# Designing a nanobody against a cobalamin B12-binding domain-containing protein from Pleosporales

Target sequence, possibly one domain of the protein: MEQPRRGPFRLVTVNTAPERAKKVIGRMIEELDGHYKIDHVANCTKIDEVASTVREHQPEVLFSASMWTPEEVAKIHSIAKSERPVQHGPDAVVQYLLEVVPGLLDSIER

Starting nanobody, numbered sequentially along its chain: DVQLQASGGGSVQAGGSLRLSCVASQNIDRFLFMGWYRQVPGSQRERVALIIGDYTFLAGSVEGRFTISRDNAKNSIYLQMNNLKPEDSAVYYCRAYRGRSYWGQGTQVTVSS

Structure prediction before any mutation:
């Protein structure tokens, strides 16, 4: 008997090219649908949109695209982390926005 | 059938650099993602880097020192490894995923103090 699907996981992207973000993420969502459910809930084209977008959608996962400099990526991640409550407790899983999807991809077999 | 060939490993002193290459037998746009993993004998294989389209992810232990990139024209991904440390010594494997995982044979990286 197959295990229940994991998810849904809400994903926000930060990408100045929203059409490319949609295409890449759409393919990822389709390929993972048999294992994990991921909802692409928003894309930010500017860094100043990140705070309100994360607050509104409370995503588990955030991707920043390659056009951002290392300083900009650090700023994006810092903003996203500050706007999303981190669950704490002896049994709580602390999920860092950048590691959820890589962790899911590590577990895929076949 | 998909073949992945990793190369570029070798021996360097700590602080040195190496560049790994992974060449696929198919257009790499066909894969959902590709990545680099490493394994020390007796341990589980661990993720070093992933690339999904234009999005890249580095393990915390290598962030700031390693960079992953792709070149679609050469059907290749690369791992640029700078400021190498003895703990980076391992066999490095490339992985590509499309419905299932395909693994390269690996390339040895050895960093001496």
């Amino acid at each position: 008997m197959e295990q229940p699907r994991r998810g849904p996981f809400r994903l926000v992207t930060v990408n100045t090219a929203p059409e490319r973000a949609k295409k890449v993420i759409g393919r990822m969502i389709e390929e993972l649908d048999g294992h994990y459910k991921i909802d692409h809930v928003a894309n930010c084209t500017k860094i100043d949109e990140v705070a309100s977008t994360v607050r509104e959608h409370q995503p588990e996962v955030l991707f920043s695209a390659s056009m951002w400099t290392p300083e900009e990526v650090a700023k994006i991640h810092s903003i996203a982390k500050s706007e999303r409550p981190v669950q704490h407790g002896p049994d709580a899983v602390v999920q860092y926005l950048l590691e959820v999807v890589p962790g899911l991809l590590d577990s895929i077999e076949r | 059938d998909v073949q992945l060939q990793a190369s570029g490993g070798g021996s360097v002193q700590a602080g040195g650099s190496l560049r790994l290459s992974c060449v696929a037998s198919q257009n790499i746009d066909r894969f959902l993602f590709m990545g680099w993993y490493r394994q020390v004998p007796g341990s589980q294989r661990e993720r070093v880097a992933l690339i999904i389209g234009d999005y890249t992810f580095l393990a915390g232990s290598v962030e700031g020192r390693f960079t992953i990139s792709r070149d679609n024209a050469k059907n290749s991904i690369y791992l640029q490894m700078n400021n190498l440390k003895p703990e980076d010594s391992a066999v490095y494997y490339c992985r590509a995923y499309r419905g299932r995982s395909y693994w390269g044979q690996g390339t040895q990286v050895t960093v001496s103090s």

All structures and changes in binding described here are computer predictions, not laboratory measurements.

## Design 1: p.Tyr55Pro

The starting nanobody serves as the template. Its Tyr55, in CDR2, hydrogen-bonds to the target's Asn15 and lies against Val24, Phe63, Ser64 and Ala65. With proline here, predicted binding is much weaker. No reliable complex emerges, probably because proline cannot fill the space left by the aromatic ring and also constrains the loop.

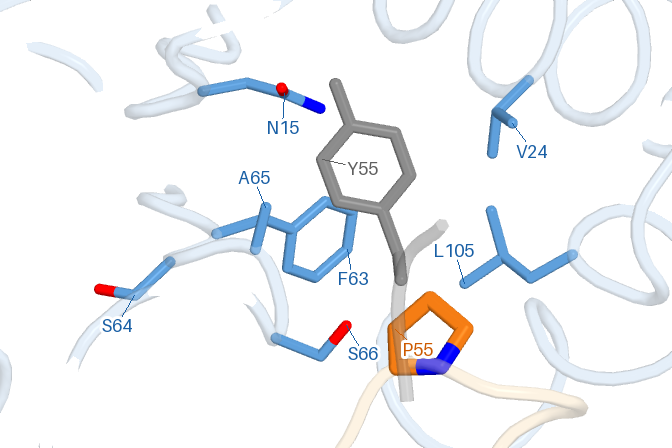
The p.Tyr55Pro site near target Asn15, Val24 and Phe63, with the old side chain gray, the new one orange and target residues blue. Throughout, dashed lines are the polar contacts of just the one model drawn; the text follows the consensus of the predictions, so the two can differ.

## Design 2: p.Leu50Phe

Leu50, in CDR2, rests on Pro102 and Leu105 of a target helix. The phenylalanine design is predicted to bind more weakly, and its placement is uncertain. Both side chains are hydrophobic, so shape is the likely problem: a rigid ring may not fit where leucine does.

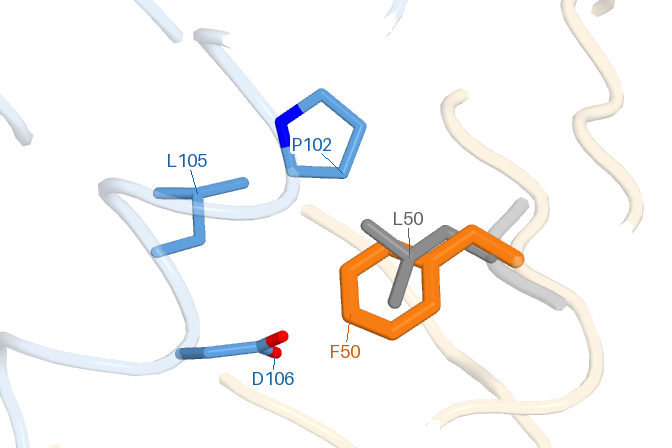
The p.Leu50Phe substitution beside target Pro102, Leu105 and Asp106.

## Design 3: p.Gly53Ala

Gly53, also in CDR2, only grazes the target's Val24. Adding a methyl group lowers predicted affinity and leaves the binding mode unresolved. So slight a contact explains little, but the loop may need glycine's small size or backbone freedom.

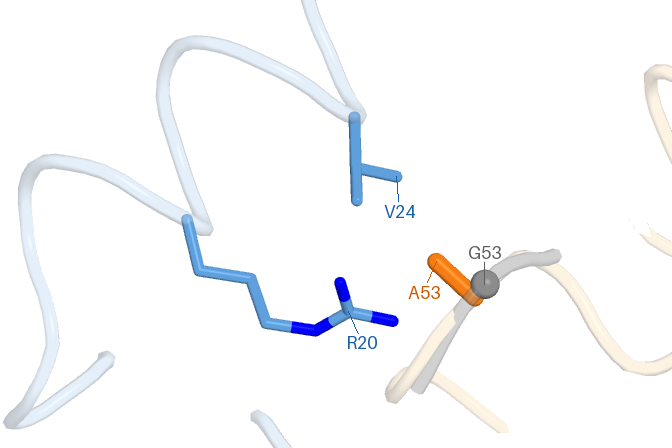
The p.Gly53Ala design overlaid on the template's pose, near target Arg20 and Val24.

## Design 4: p.Leu50Ser

Serine now replaces the leucine that contacts the target's Pro102 and Leu105. Predicted affinity falls sharply, with no dependable model of the complex. A small polar group probably leaves this nonpolar surface poorly covered. Taken with design 2, this suggests a need for a medium-sized hydrophobic side chain.

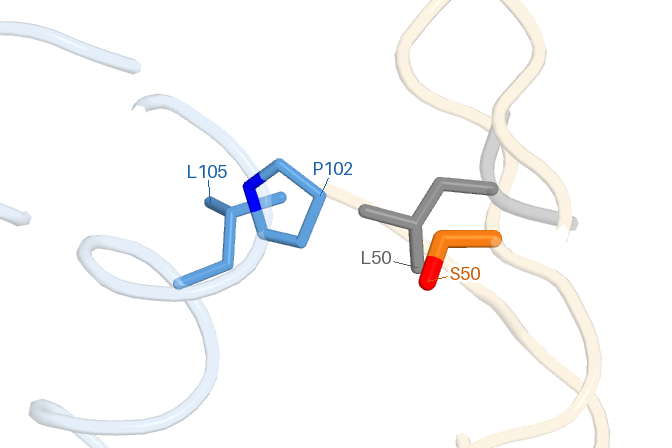
The p.Leu50Ser substitution beside target Pro102 and Leu105.

## Design 5: p.Ile52Leu

Ile52, in CDR2, packs against the target's Leu105. The leucine design is predicted to bind more tightly and becomes the template. Leu52 meets Val24 and Met28 on another target helix, while the nanobody's Tyr97 gains a hydrogen bond to target Glu31. Moving the branch one carbon farther from the backbone probably lets the same hydrophobic volume fit better.

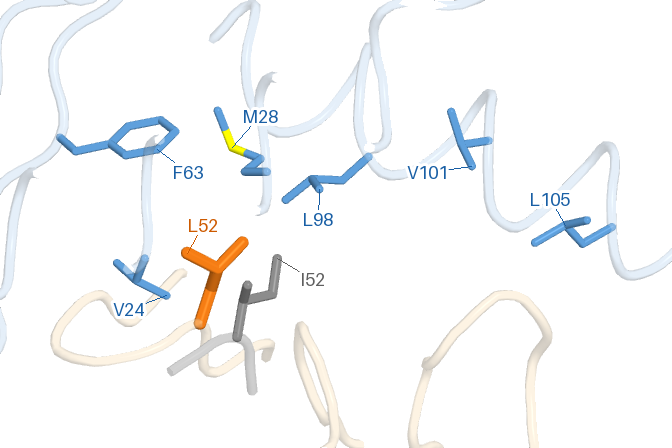
The p.Ile52Leu substitution among target Val24, Met28, Phe63 and Leu105.

## Design 6: p.Asp54Trp

Asp54, in CDR2, forms a salt bridge with the target's Arg20 and backbone hydrogen bonds with Ser66. Tryptophan is predicted to be severely damaging, and the template is kept. The complex cannot be modelled with confidence, but losing the charge pair and forcing bulk into a polar site could both contribute.

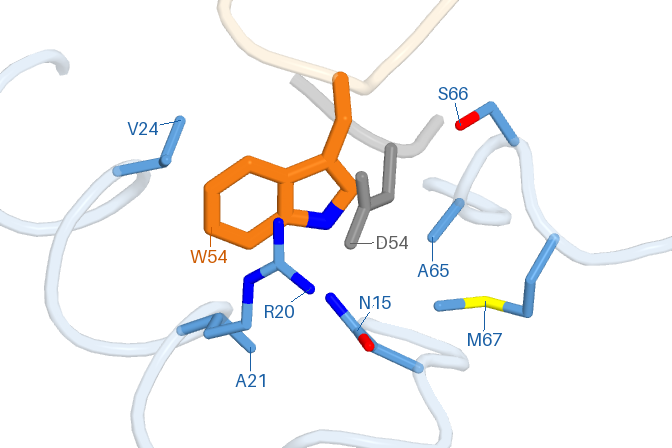
The p.Asp54Trp substitution near target Asn15, Arg20 and Ser66.

## Design 7: p.Tyr97Phe

Tyr97, in CDR3, both packs against and hydrogen-bonds to the target's Glu31. Removing its hydroxyl is predicted to be tolerated, with no clear gain, so the template retains tyrosine. Phe97 still contacts target Glu31 and also reaches Ile108. The hydrogen bond appears dispensable while a ring supplies the packing.

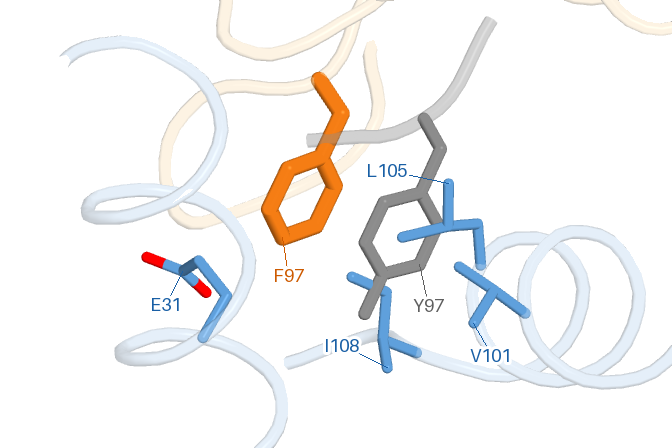
The p.Tyr97Phe substitution near target Glu31, Leu105 and Ile108.

## Design 8: p.Thr56His + p.Ser101Tyr

Thr56, in CDR2, has no consistent target contact, and Ser101, in CDR3, just brushes the target's Glu109. With both replaced, predicted binding is stronger, and this design becomes the template.

His56 lies against target Ser66. Tyr101 packs on target Ile108 and hydrogen-bonds to the backbone of Leu105, Asp106 and Ile108, where a helix ends. The nanobody's Arg95 also gains a salt bridge to target Asp106. Longer side chains plausibly reach unused surface, although the gain cannot be assigned to either substitution alone.

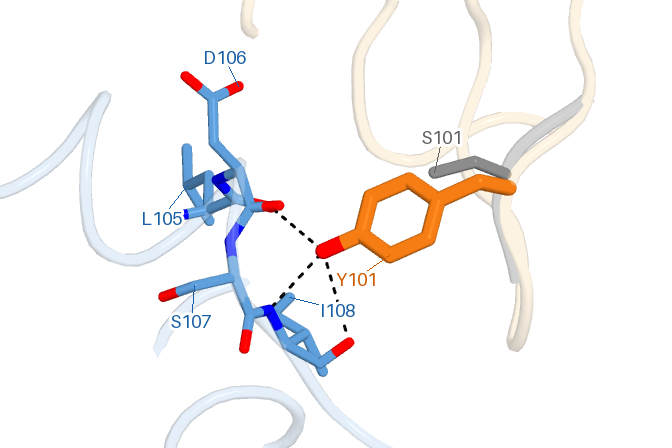
The p.Ser101Tyr substitution near target Leu105, Asp106, Ser107 and Ile108, with the earlier binder overlaid on the new pose.

## Design 9: p.Leu32Ile + p.Tyr55Trp

Leu32, in CDR1, contacts the target's helical Arg27, Met28 and Glu31. Tyr55 hydrogen-bonds to target Asn15 and is surrounded by Thr13, Val24, Ile25, Phe63, Ser64 and Ala65. Predicted affinity is far lower for this pair, and no trustworthy pose is found. Tryptophan may overfill its pocket, or isoleucine may fit the helix poorly; the two effects cannot be separated.

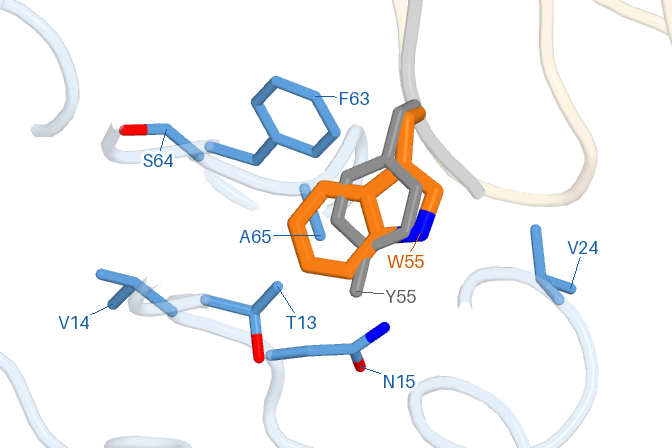
The p.Tyr55Trp substitution among target Thr13, Asn15, Val24 and Phe63.

## Design 10: p.Tyr97Asp

In the current template, Tyr97 hydrogen-bonds to the target's Glu31 and packs on both Glu31 and Ile108. The aspartate design is predicted to bind much more weakly, without a well-defined complex. Unlike phenylalanine, aspartate gives up the ring and brings a negative charge near the target's glutamate, which probably repels it.

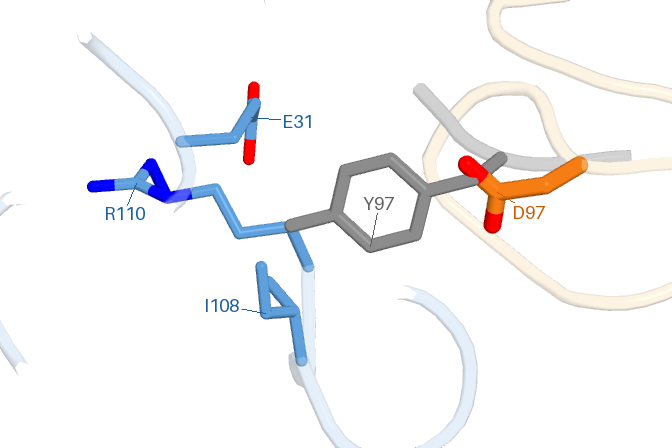
The p.Tyr97Asp substitution near target Glu31, Ile108 and Arg110.

## Design 11: p.Arg95Ala

Arg95, in CDR3, makes a salt bridge with the target's Asp106 and a hydrogen bond to its backbone. Predicted affinity falls with alanine, which makes no lasting target contact. The nanobody's Tyr97 also loses its packing on target Glu31, and Tyr101 its hydrogen bond to target Ile108. Arginine therefore seems both to pair with the acid and to help position its CDR3 neighbors.

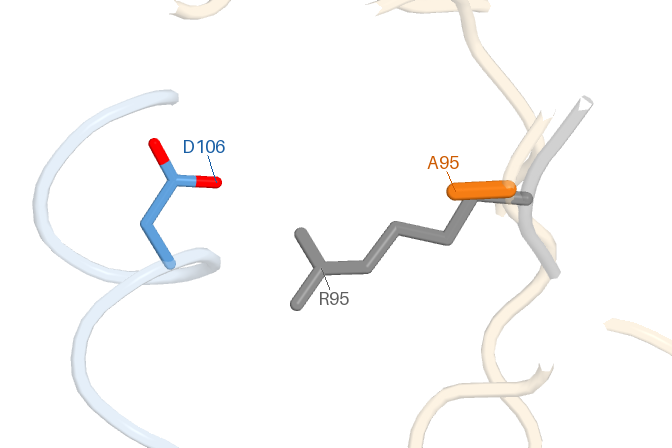
The p.Arg95Ala substitution opposite target Asp106.

## Design 12: p.Gly53Ala

This substitution now enters a template carrying Leu52, His56 and Tyr101, where Gly53 still makes only glancing contact with the target's Val24. Predicted binding is much weaker, and the nanobody's position is uncertain. A loss in two backgrounds supports the idea that CDR2 needs glycine to adopt its shape or to approach the target closely.

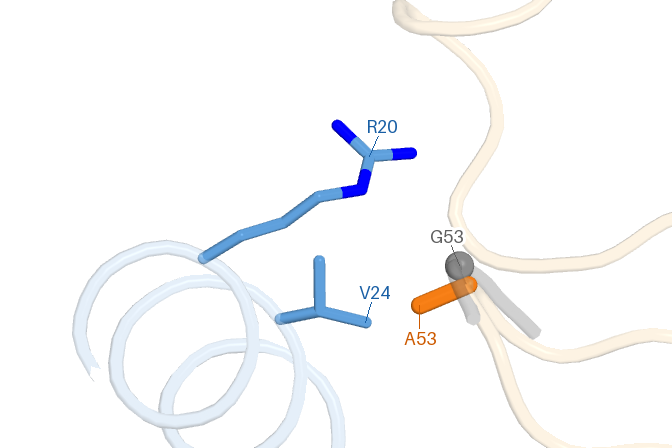
The p.Gly53Ala substitution near target Arg20 and Val24.

## Design 13: p.Leu52Met + p.Phe57Tyr

Within CDR2, Leu52 contacts the target's Val24 and Met28, while Phe57 contacts its Phe63 and Pro102. Together, the substitutions are predicted to be highly damaging, and they yield no credible pose. Flexible methionine may pack less snugly, or tyrosine's hydroxyl may be unwelcome on a nonpolar surface. Either or both could be responsible.

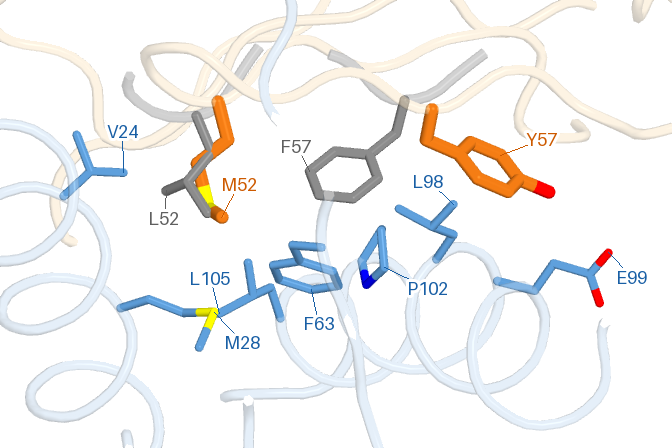
The p.Leu52Met + p.Phe57Tyr substitutions near target Val24, Met28, Phe63 and Pro102.

## Design 14: p.Tyr101Asn

Tyr101 packs on the target's Ile108 and hydrogen-bonds to the backbone of Leu105, Asp106 and Ile108. With asparagine, predicted affinity is lower, so tyrosine stays.

Asn101 bonds to the backbone of target Ile108 and Arg110 and lies against Arg110. The nanobody's Arg95 gains hydrogen bonds to the backbone of target Leu105 and Ile108 but loses its salt bridge to Asp106. The new bonds apparently do not compensate for that bridge and tyrosine's reach and packing.

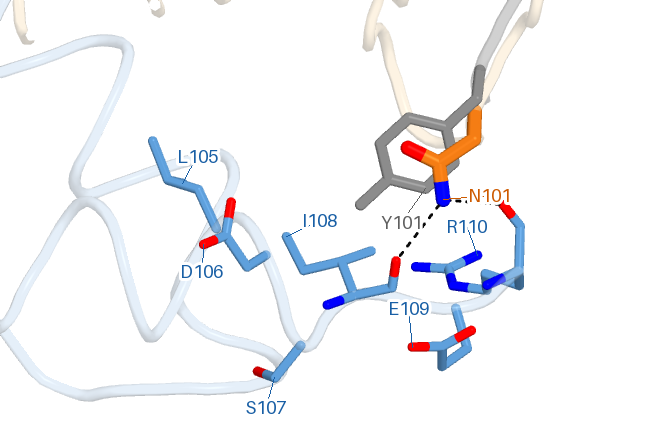
The p.Tyr101Asn substitution beside target Leu105, Asp106, Ile108 and Arg110.

## Design 15: p.Tyr55Phe

Tyr55 directs its hydroxyl to the target's Asn15, while its ring sits among Thr13, Val24, Ile25, Phe63, Ser64 and Ala65. Predicted affinity rises with phenylalanine, making this the new template.

Phe55 keeps all of that packing without the hydrogen bond, and the nanobody's Asp54 gains a contact with target Met67. The largely nonpolar pocket probably values the ring itself, and one hydrogen bond may not repay the cost of burying a hydroxyl.

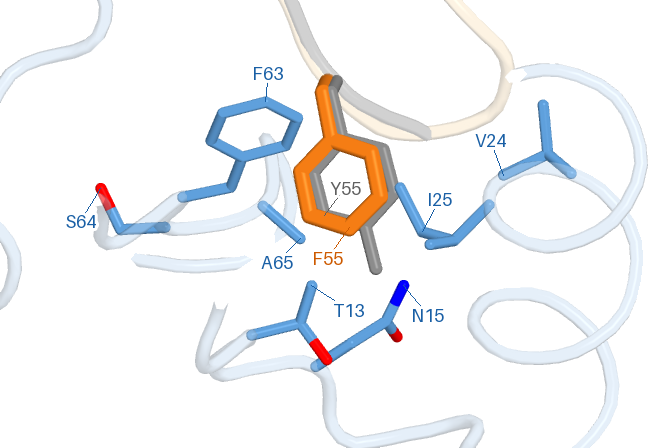
The p.Tyr55Phe substitution among target Asn15, Val24, Ile25 and Phe63.

## Design 16: p.Asp54Gly

Asp54 now hydrogen-bonds to the target's Asn15, forms a salt bridge with Arg20, touches Met67 and makes backbone hydrogen bonds with Ser66. The glycine design is predicted to bind more weakly and is not carried forward. Only the bonds to target Ser66 survive. Since both removing and enlarging the side chain are unfavorable, a compact carboxylate probably suits this site.

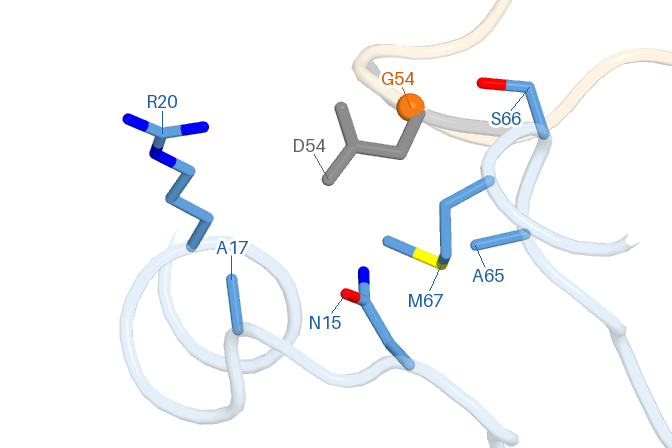
The p.Asp54Gly substitution near target Asn15, Arg20, Ser66 and Met67.

## The resulting nanobody

The best design is design 15, which carries p.Ile52Leu + p.Tyr55Phe + p.Thr56His + p.Ser101Tyr. It is predicted to bind far more tightly than the starting nanobody, with a confidently modelled interface.

Final sequence: DVQLQASGGGSVQAGGSLRLSCVASQNIDRFLFMGWYRQVPGSQRERVALILGDFHFLAGSVEGRFTISRDNAKNSIYLQMNNLKPEDSAVYYCRAYRGRYYWGQGTQVTVSS

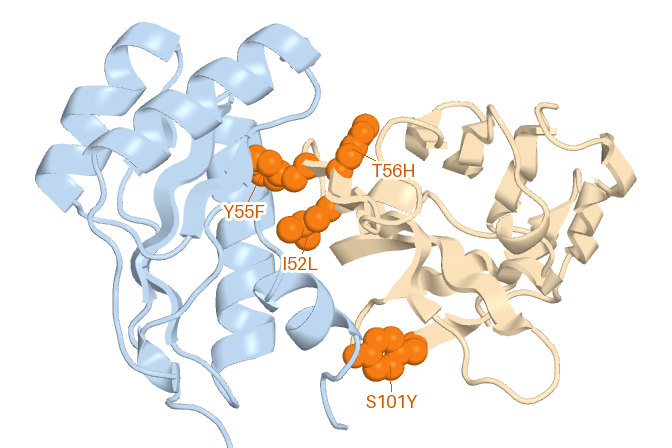
The final complex, with the target pale blue, the nanobody pale orange and the side chains that differ from the start as orange spheres.

## What the target asks of a binder

The predictions favor a closely fitted hydrophobic CDR2. Phenylalanine at nanobody position 55 fills the pocket around target Val24, Ile25 and Phe63, while leucines at 50 and 52 cover target Leu105 and Val24, respectively. Between them, Gly53 seems to permit the loop's fit, and Asp54 pairs with target Arg20.

In CDR3, the predictions favor arginine at 95 opposite target Asp106, an aromatic ring at 97 against target Glu31 and Ile108, and tyrosine at 101 to reach the target's backbone. The nanobody's Leu32, His56 and Phe57 add packing but are only changed in pairs, and its framework Tyr37 and Arg47 engage target Asp106 but remain untested.

The models argue against proline at nanobody position 55, a ring or a small polar group at 50, even a methyl group at 53, and an acid at 97. They also disfavor giving up the charged side chains at 54 and 95 or shortening Tyr101. The hydroxyls at 55 and 97 appear expendable: at both positions, predicted binding seems to depend more on a well-fitted ring than on its hydrogen bond.